Antibody Fv design against a Shinella HEAT repeat protein

The target was a HEAT repeat protein from Shinella, possibly a single domain of it. The site consisted mainly of its N-terminal loop, together with a nearby helix and the residues leading into that helix.

Target sequence: MNRSYWSRPVTFETTTLGVYRTISSTAEAARVLLDDWPVDEGAAWSVAQQKCLVALEGGIDHEEARQAFLKAAEEAGVFVRDS

Starting antibody Fv: VH: EVQLVESGGGLVQPGGSLRLSCAASGFTFSDYDMNWVRQAPGKGLEWVGEIKSLANFGTTHYAESVKGRFTISRDDSKNSLYLQMNSLKTEDTAVYYCARYVQEINEGGYLVQYFDPWGQGTTVTVSS VL: DIVMTQTPLSLSVTPGQPASISCKSSQSITHDDEFNFLNWVLQKPGQSPQRLIYEASTRFSGVPDRFSGSGSGTDFTLKISRVEAEDVGVYYCMQYYDLITFGQGTKLEIK

The two are predicted to dock like this:
Amino acid sequence: MNRSYWSRPVTFETTTLGVYRTISSTAEAARVLLDDWPVDEGAAWSVAQQKCLVALEGGIDHEEARQAFLKAAEEAGVFVRDS
Amino acid sequence: EVQLVESGGGLVQPGGSLRLSCAASGFTFSDYDMNWVRQAPGKGLEWVGEIKSLANFGTTHYAESVKGRFTISRDDSKNSLYLQMNSLKTEDTAVYYCARYVQEINEGGYLVQYFDPWGQGTTVTVSS
Amino acid sequence: DIVMTQTPLSLSVTPGQPASISCKSSQSITHDDEFNFLNWVLQKPGQSPQRLIYEASTRFSGVPDRFSGSGSGTDFTLKISRVEAEDVGVYYCMQYYDLITFGQGTKLEIK
Repeated sequence: MNRSYWSRPVTFETTTLGVYRTISSTAEAARVLLDDWPVDEGAAWSVAQQKCLVALEGGIDHEEARQAFLKAAEEAGVFVRDS
Repeated sequence: EVQLVESGGGLVQPGGSLRLSCAASGFTFSDYDMNWVRQAPGKGLEWVGEIKSLANFGTTHYAESVKGRFTISRDDSKNSLYLQMNSLKTEDTAVYYCARYVQEINEGGYLVQYFDPWGQGTTVTVSS
Repeated sequence: DIVMTQTPLSLSVTPGQPASISCKSSQSITHDDEFNFLNWVLQKPGQSPQRLIYEASTRFSGVPDRFSGSGSGTDFTLKISRVEAEDVGVYYCMQYYDLITFGQGTKLEIK
């Protein structure tokens, strides 16, 4: 349960067109949502930030944070590769 | 060539302190989690603790046997990993290895994680 | 803490004969019945540990095909189909499902 990394990493297109990044942890996802996200609003974006914080504090499974990140990406139009 | 070289081992009395270093070369040190693993004479491997990469905030975790006595730190500008050992006990006598923690994505999209390389080790002897 | 228990702790094998090492975890270290958080590590006499098998069954590059790993959940096995002199050393299973712990090690010797 206290796994530092997601068993299935996420690869997505950054705010720089054609440049991809792979993240494998809730900590990396939290940083992306704060520093490198194309928007600064959205219900799914807010939920993802909250889920990442709670997971980092041990309150939920890190997989829930991963799923919330994917929903935020869909909301923001961030392209995610199947991997 | 990817290399890790430990140093700083020696003889110390119970209750004493010692600081180990691990010099890294041949890779981007700041991208990797780093670990300490020890081996008491004639015994098996025991994980001591980890320090995560910059991307994961340099967070540390420790085995229960050393928690509160040992501190792992890193200096990415010097490509160096450290282990500060305080309140040493005779059961801390061991060869101490540093090891790089590698992460790769397998064909199924899962994150595979393993140690590579291991250093050659530095010997700590805690004896009266 | 996830405890890893290896059996046997010592194994003496005639060259050319098979060897089998068991590793059991105190809880499942398999995700979705698909991914095993288990590696095998070898320490040859006088050397630092080295990687052998990842994800329970996949050999690292350079590892001979006489080594095979299997298992899931809590029960894992390392097999050597035909032991050679260069296989002497101590074999450790390692979990990374929650932090990192090693088994006690199995010492393989040639008799």

Residues are numbered sequentially along each chain, not by an antibody convention. All structures were modeled, and every verdict on binding is a prediction drawn from them, not a measurement. Each step made a replacement in the template, meaning the best design up to that point.

1. Heavy-chain Asp33Tyr replaced a CDR-H1 residue that hydrogen-bonded to target Tyr5 and lay against it. The variant scored far below the template and was dropped. It could not be placed reliably on the target, so its contacts were unknown. A bulky ring may not have fitted where the short aspartate met Tyr5.

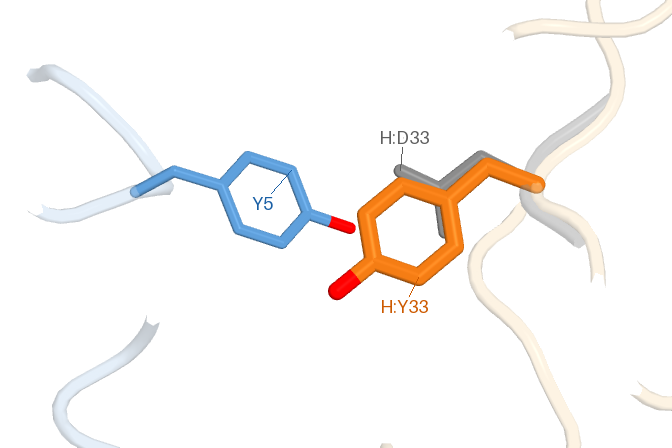
Heavy-chain Asp33Tyr, overlaid on the earlier design's pose beside target Tyr5, with the old side chain gray, the new one orange and target residues blue. In every panel, a dashed line is a polar contact in that particular model; a bond that most other predictions lack is treated as absent in the text.

2. Light-chain Leu99Asn changed a CDR-L3 residue that only grazed target Asn2. Predicted binding was about the same, and leucine stayed. Asparagine was equally peripheral. Hydrogen bonds from heavy-chain Lys52 to target Ser4 and heavy-chain Gln103 to target Tyr5 disappeared, as did light-chain Phe37 packing against target Arg3, which suggested that these contacts were dispensable.

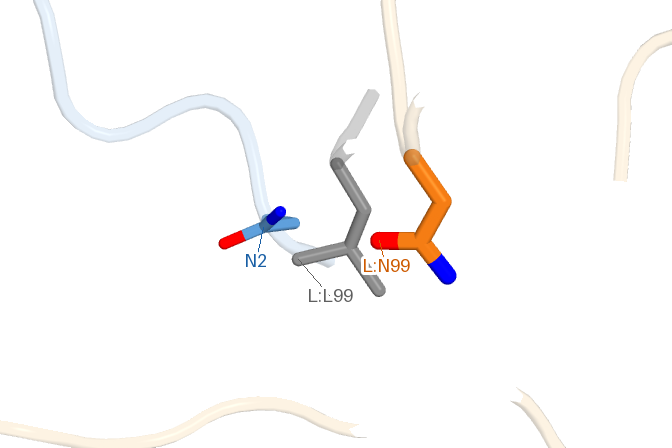
Light-chain Leu99Asn beside target Asn2.

3. Heavy-chain Leu54Glu altered a CDR-H2 residue whose backbone hydrogen-bonded to target Arg31. The variant scored level with the template and was not kept. Glutamate preserved the bond but formed no salt bridge with the arginine. The side chain probably mattered little because the contact ran through the backbone.

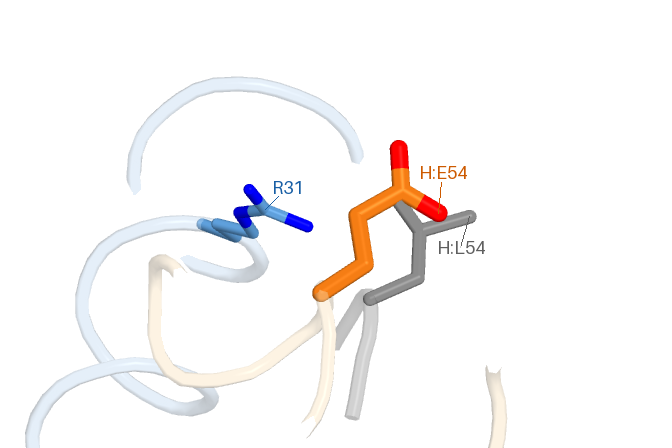
Heavy-chain Leu54Glu beside target Arg31.

4. Light-chain His31Glu replaced a CDR-L1 residue that hydrogen-bonded to target Ser7. Predicted binding was stronger, and the variant became the template. Glutamate kept the Ser7 bond and added a salt bridge to target Arg3. That charge pairing apparently outweighed the loss of the same Lys52, Gln103 and Phe37 antibody contacts that had disappeared in step 2.

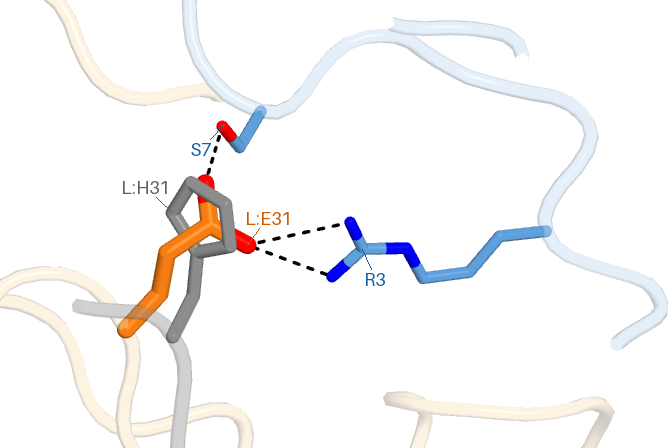
Light-chain His31Glu with target Arg3 and Ser7.

5. Heavy-chain Lys52Phe changed a CDR-H2 residue that now rested against target Tyr5. The replacement was predicted to be harmless but brought no gain, so lysine stayed. The ring packed against target Ser4 and Tyr5, and heavy-chain Phe57 reached target Leu56, while light-chain Asp98 and Leu99 lost contacts with target Asn2. These gains and losses may have canceled.

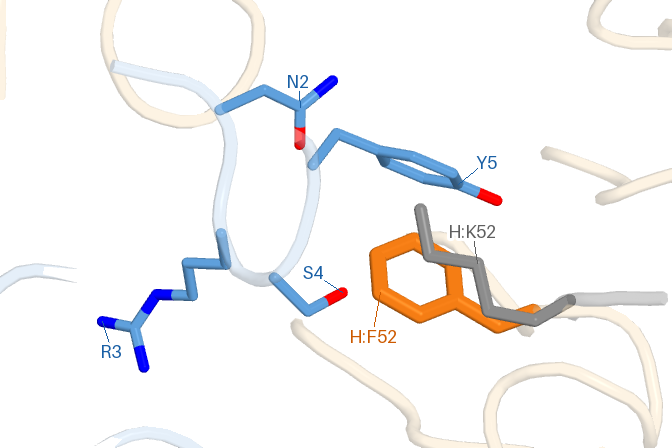
Heavy-chain Lys52Phe with target Asn2, Arg3, Ser4 and Tyr5.

6. Light-chain Glu31Tyr exchanged the glutamate that bonded to target Arg3 and Ser7 for an aromatic residue. It scored below the template and was set aside. Tyrosine leaned on Ser7 but made neither the salt bridge nor the hydrogen bond. New contacts from heavy-chain His61 to target Asn2 and heavy-chain Gln103 to target Tyr5 seemed unable to compensate.

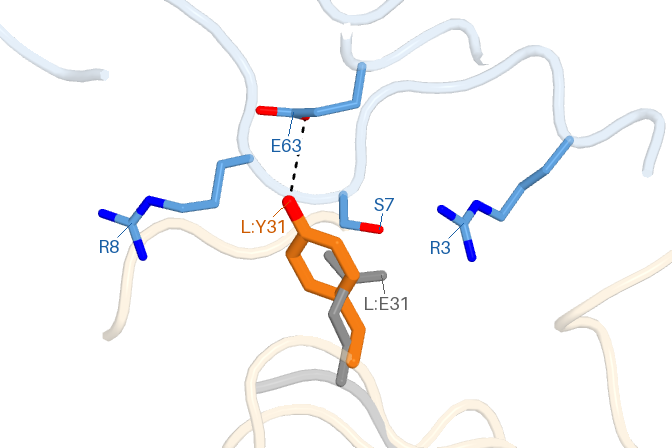
Light-chain Glu31Tyr with target Arg3, Ser7, Arg8 and Glu63.

7. Heavy-chain Gly109Lys added a side chain at a CDR-H3 position that lightly brushed target Ser7, Arg8 and Pro9. Predicted binding was weaker, and glycine was retained. Lysine added no firm contact, and neighboring heavy-chain Gly108 lost its backbone hydrogen bond to Arg8, although other contacts appeared elsewhere. The loop may have needed glycine's backbone freedom, or a positive charge may have been unwelcome near the arginine.

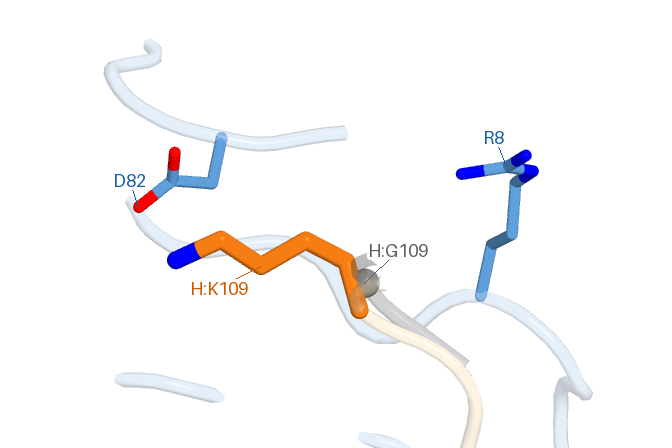
Heavy-chain Gly109Lys with target Arg8 and Asp82.

8. Heavy-chain Gln103Glu put a charge on a CDR-H3 residue that packed against target Tyr5. This was predicted to be harmful, and the template stood. Glutamate hydrogen-bonded to target Tyr5 and Ser24, but both it and heavy-chain Asn56 lacked the earlier packing against Tyr5, and light-chain contacts with target Asn2 were lost. The new bonds probably did not repay the lost packing and the cost of drawing a charge out of water.

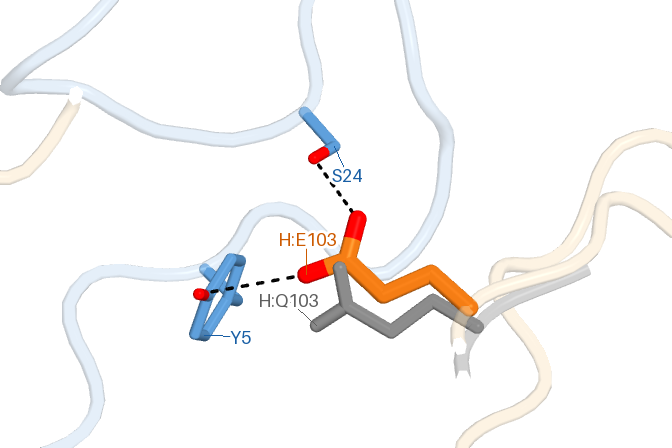
Heavy-chain Gln103Glu with target Tyr5 and Ser24.

9. Heavy-chain Lys52Leu swapped the lysine lying against target Tyr5 for a shorter, uncharged residue. The variant scored above the template and took its place, carrying light-chain Glu31 along. Leucine only skimmed target Ser4 and Tyr5, while heavy-chain Gln103 regained its hydrogen bond to Tyr5. The contacts did not clearly explain the gain. Phenylalanine had also removed the charge, without benefit, so leucine's smaller size may have mattered.

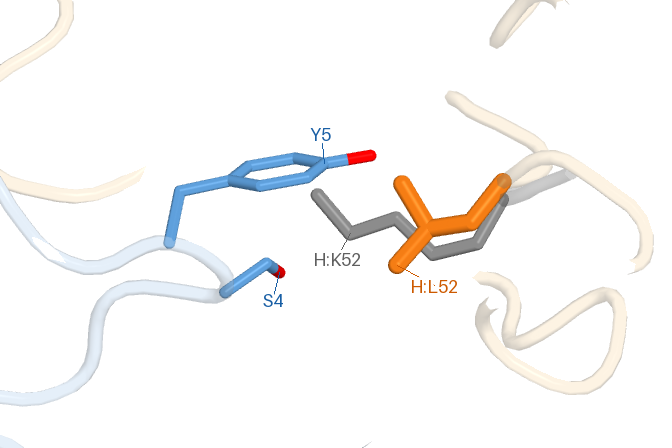
Heavy-chain Lys52Leu with target Ser4 and Tyr5.

10. Heavy-chain Ala55Leu enlarged a CDR-H2 residue in marginal contact with Ala27, Glu28 and Arg31 on the target helix. Predicted binding was essentially unchanged, and alanine stayed. Leucine packed against Glu28 and Arg31 and made a backbone hydrogen bond to Arg31. Covering these flexible, charged side chains with a hydrophobic one may have been worth little.

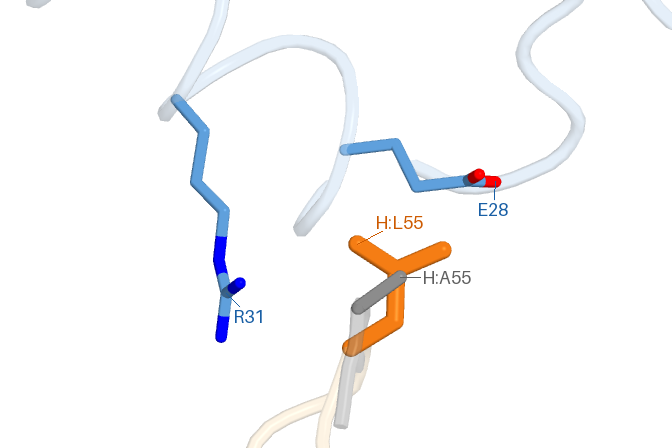
Heavy-chain Ala55Leu with target Glu28 and Arg31.

11. Light-chain Tyr97Lys replaced a CDR-L3 ring that lay against target Met1 and Arg3. The result scored below the template and was discarded. Lysine found no lasting contact, and Arg3 formed its salt bridge with heavy-chain Glu50 instead of light-chain Glu31. The ring had probably helped position the arginine, a role poorly suited to another positive side chain.

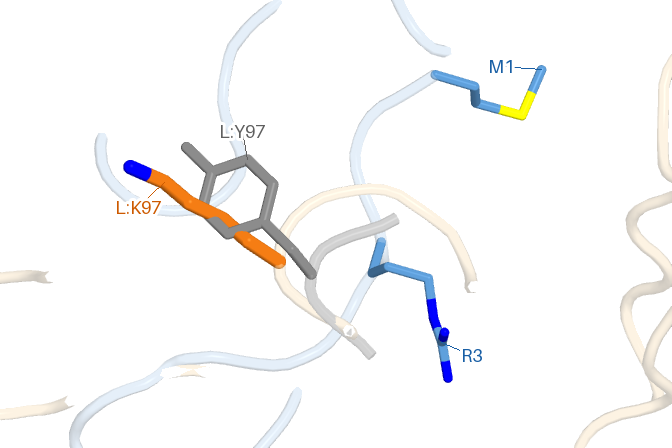
Light-chain Tyr97Lys with target Met1 and Arg3.

12. Light-chain Glu31His restored the starting residue in place of the glutamate that engaged target Arg3 and Ser7, now with heavy-chain Leu52 present. Predicted binding was far weaker, so glutamate remained. Histidine hydrogen-bonded to Ser7 and packed against it, while Arg3 again paired with heavy-chain Glu50. That alternative salt bridge appeared to be no substitute for the light-chain one.

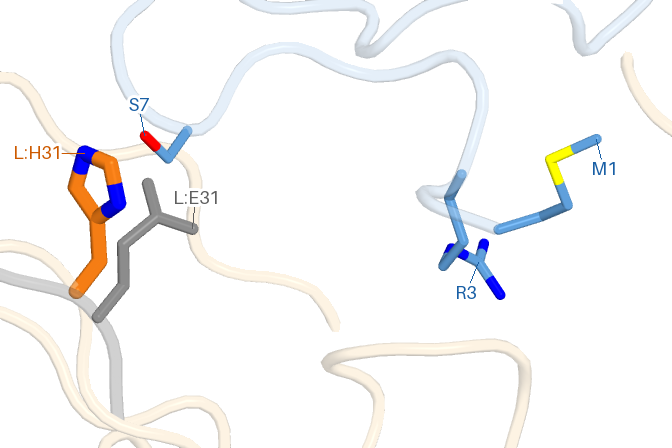
Light-chain Glu31His with target Met1, Arg3 and Ser7.

13. Heavy-chain Tyr110Asp changed a CDR-H3 residue that covered target Ser7 and Arg8. The replacement was predicted to be harmful and was not carried forward. Aspartate formed a salt bridge with Arg8 but gave up the ring's packing, and heavy-chain Gln103 lost its hydrogen bond to target Tyr5. Broad surface contact seemed to count for more here than charge pairing.

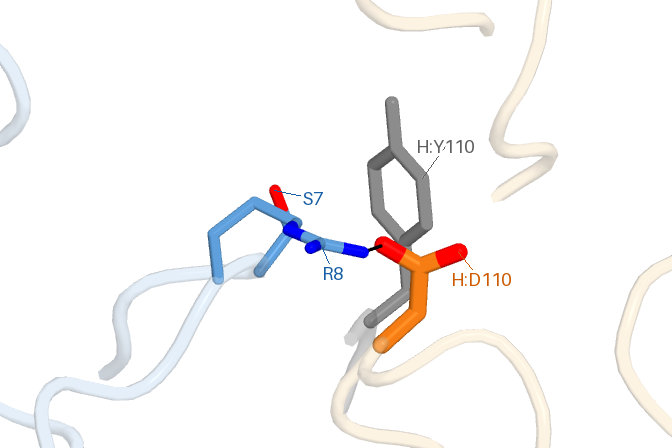
Heavy-chain Tyr110Asp with target Ser7 and Arg8.

14. Heavy-chain Tyr110Phe removed only the hydroxyl from the same ring over target Ser7 and Arg8. The variant scored on a par with the template, which kept its tyrosine. Phenylalanine preserved the packing, suggesting that the ring was the useful part. Light-chain Asp32 and Glu34 gained salt bridges to Arg8 without an evident net benefit.

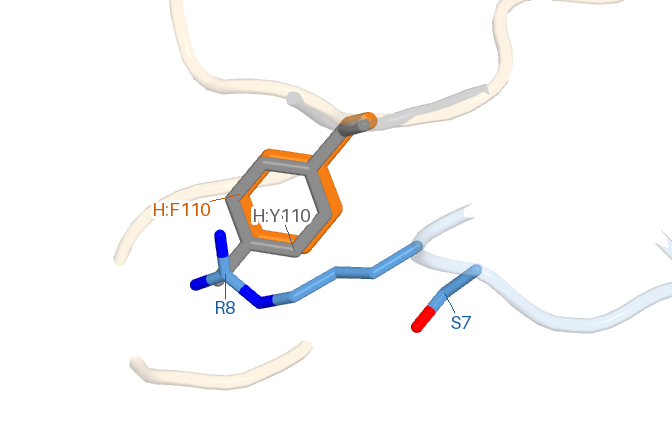
Heavy-chain Tyr110Phe with target Ser7 and Arg8.

15. Heavy-chain Glu50Gln neutralized a CDR-H2 residue that scarcely reached target Ser4. It was predicted to be harmless, with no advantage, and was not adopted. Glutamine made no persistent contact with the target. The position probably contributed little while target Arg3 was paired with light-chain Glu31.

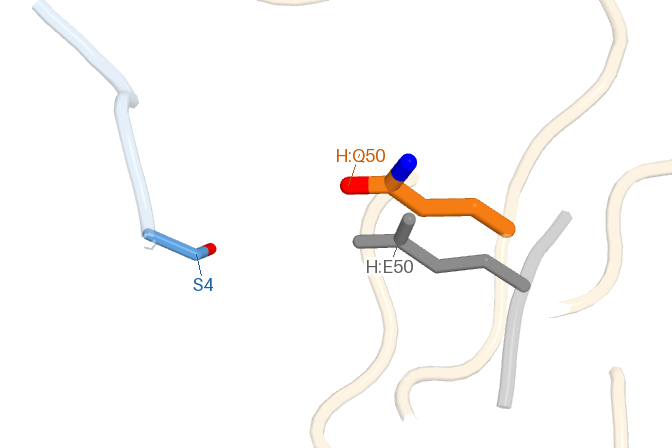
Heavy-chain Glu50Gln beside target Ser4.

16. Light-chain Glu31Tyr again replaced the partner of target Arg3 and Ser7, this time in the template with heavy-chain Leu52. It scored far below that template and was dropped. Tyrosine packed against Ser7 and hydrogen-bonded to target Glu63, and light-chain Tyr97 gained backbone hydrogen bonds to target Met1 and Asn2. As in step 6, the additions apparently could not make up for the missing Arg3 salt bridge.

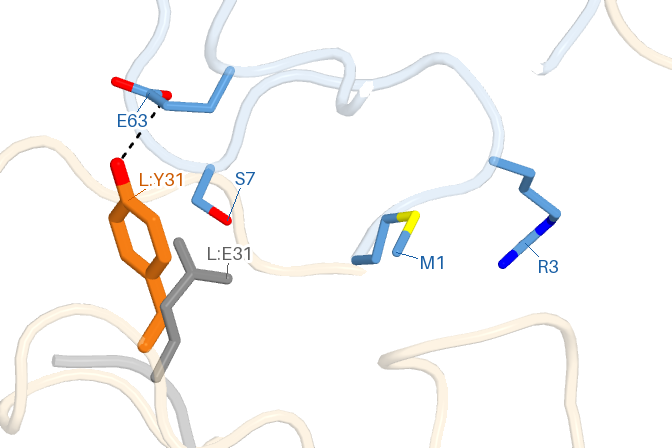
Light-chain Glu31Tyr with target Met1, Arg3, Ser7 and Glu63.

17. Heavy-chain Gln103Met replaced a glutamine that by now both packed against target Tyr5 and hydrogen-bonded to it. Predicted binding held steady, and glutamine stayed. Methionine kept the packing without the bond, and heavy-chain Asn56 gained contact with target Ala27. Together with step 8, this suggested that uncharged packing mattered more here than hydrogen bonding.

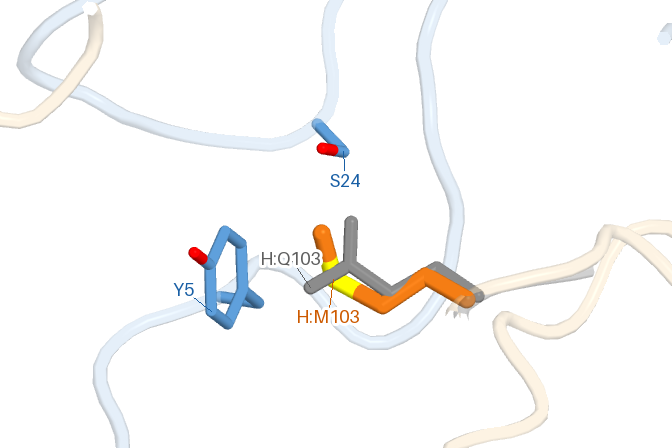
Heavy-chain Gln103Met with target Tyr5 and Ser24.

18. Light-chain Glu31Asp shortened the acidic side chain that linked target Arg3 and Ser7 by one methylene group. Predicted binding was weaker, and the template was unchanged. Aspartate kept the Ser7 hydrogen bond but lost the Arg3 salt bridge. Negative charge alone seemed insufficient without glutamate's reach.

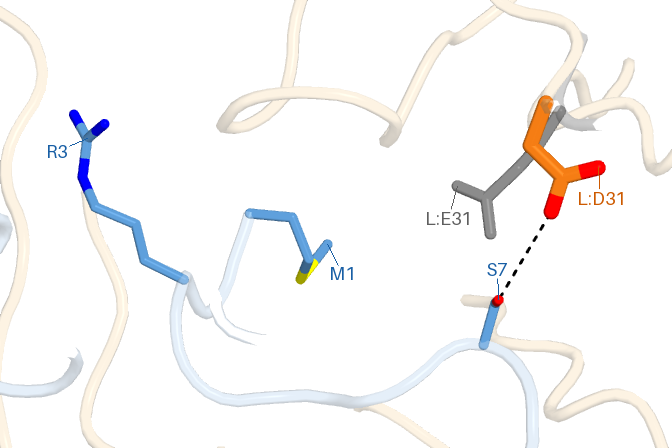
Light-chain Glu31Asp with target Met1, Arg3 and Ser7.

The best design overall was the template established in step 9, light-chain His31Glu + heavy-chain Lys52Leu. It scored far above the starting antibody, and its interface was modeled with moderate confidence.

Final design: VH: EVQLVESGGGLVQPGGSLRLSCAASGFTFSDYDMNWVRQAPGKGLEWVGEILSLANFGTTHYAESVKGRFTISRDDSKNSLYLQMNSLKTEDTAVYYCARYVQEINEGGYLVQYFDPWGQGTTVTVSS VL: DIVMTQTPLSLSVTPGQPASISCKSSQSITEDDEFNFLNWVLQKPGQSPQRLIYEASTRFSGVPDRFSGSGSGTDFTLKISRVEAEDVGVYYCMQYYDLITFGQGTKLEIK

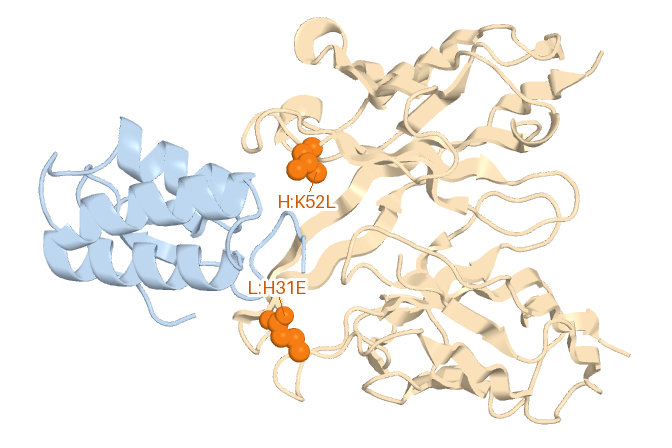
The whole final complex, with the target pale blue, the antibody pale orange and the side chains from light-chain His31Glu + heavy-chain Lys52Leu as orange spheres.

The predictions favored a binder that held the target's N-terminal loop at Arg3, Tyr5, Ser7 and Arg8. The clearest preference was for glutamate at light-chain position 31, where it reached both Arg3 and Ser7, supported by the light-chain Tyr97 ring against target Met1 and Arg3. Around target Tyr5, they favored heavy-chain Asp33, leucine at heavy-chain position 52, and an uncharged packing residue, glutamine or methionine, at heavy-chain position 103. Over target Ser7 and Arg8, they favored an aromatic ring at heavy-chain position 110, with glycine just before it. Heavy-chain Asn56, Phe57, Ile105 and Leu111 also contacted the target, but their preferences were untested.

The predictions disfavored histidine, tyrosine or aspartate at light-chain position 31, lysine at light-chain position 97 or heavy-chain position 109, tyrosine at heavy-chain position 33, and the acidic replacements at heavy-chain positions 103 and 110. The replacements facing the target helix made little difference. An added charge was predicted to help only where it gained a salt bridge while keeping the contact that the position already made.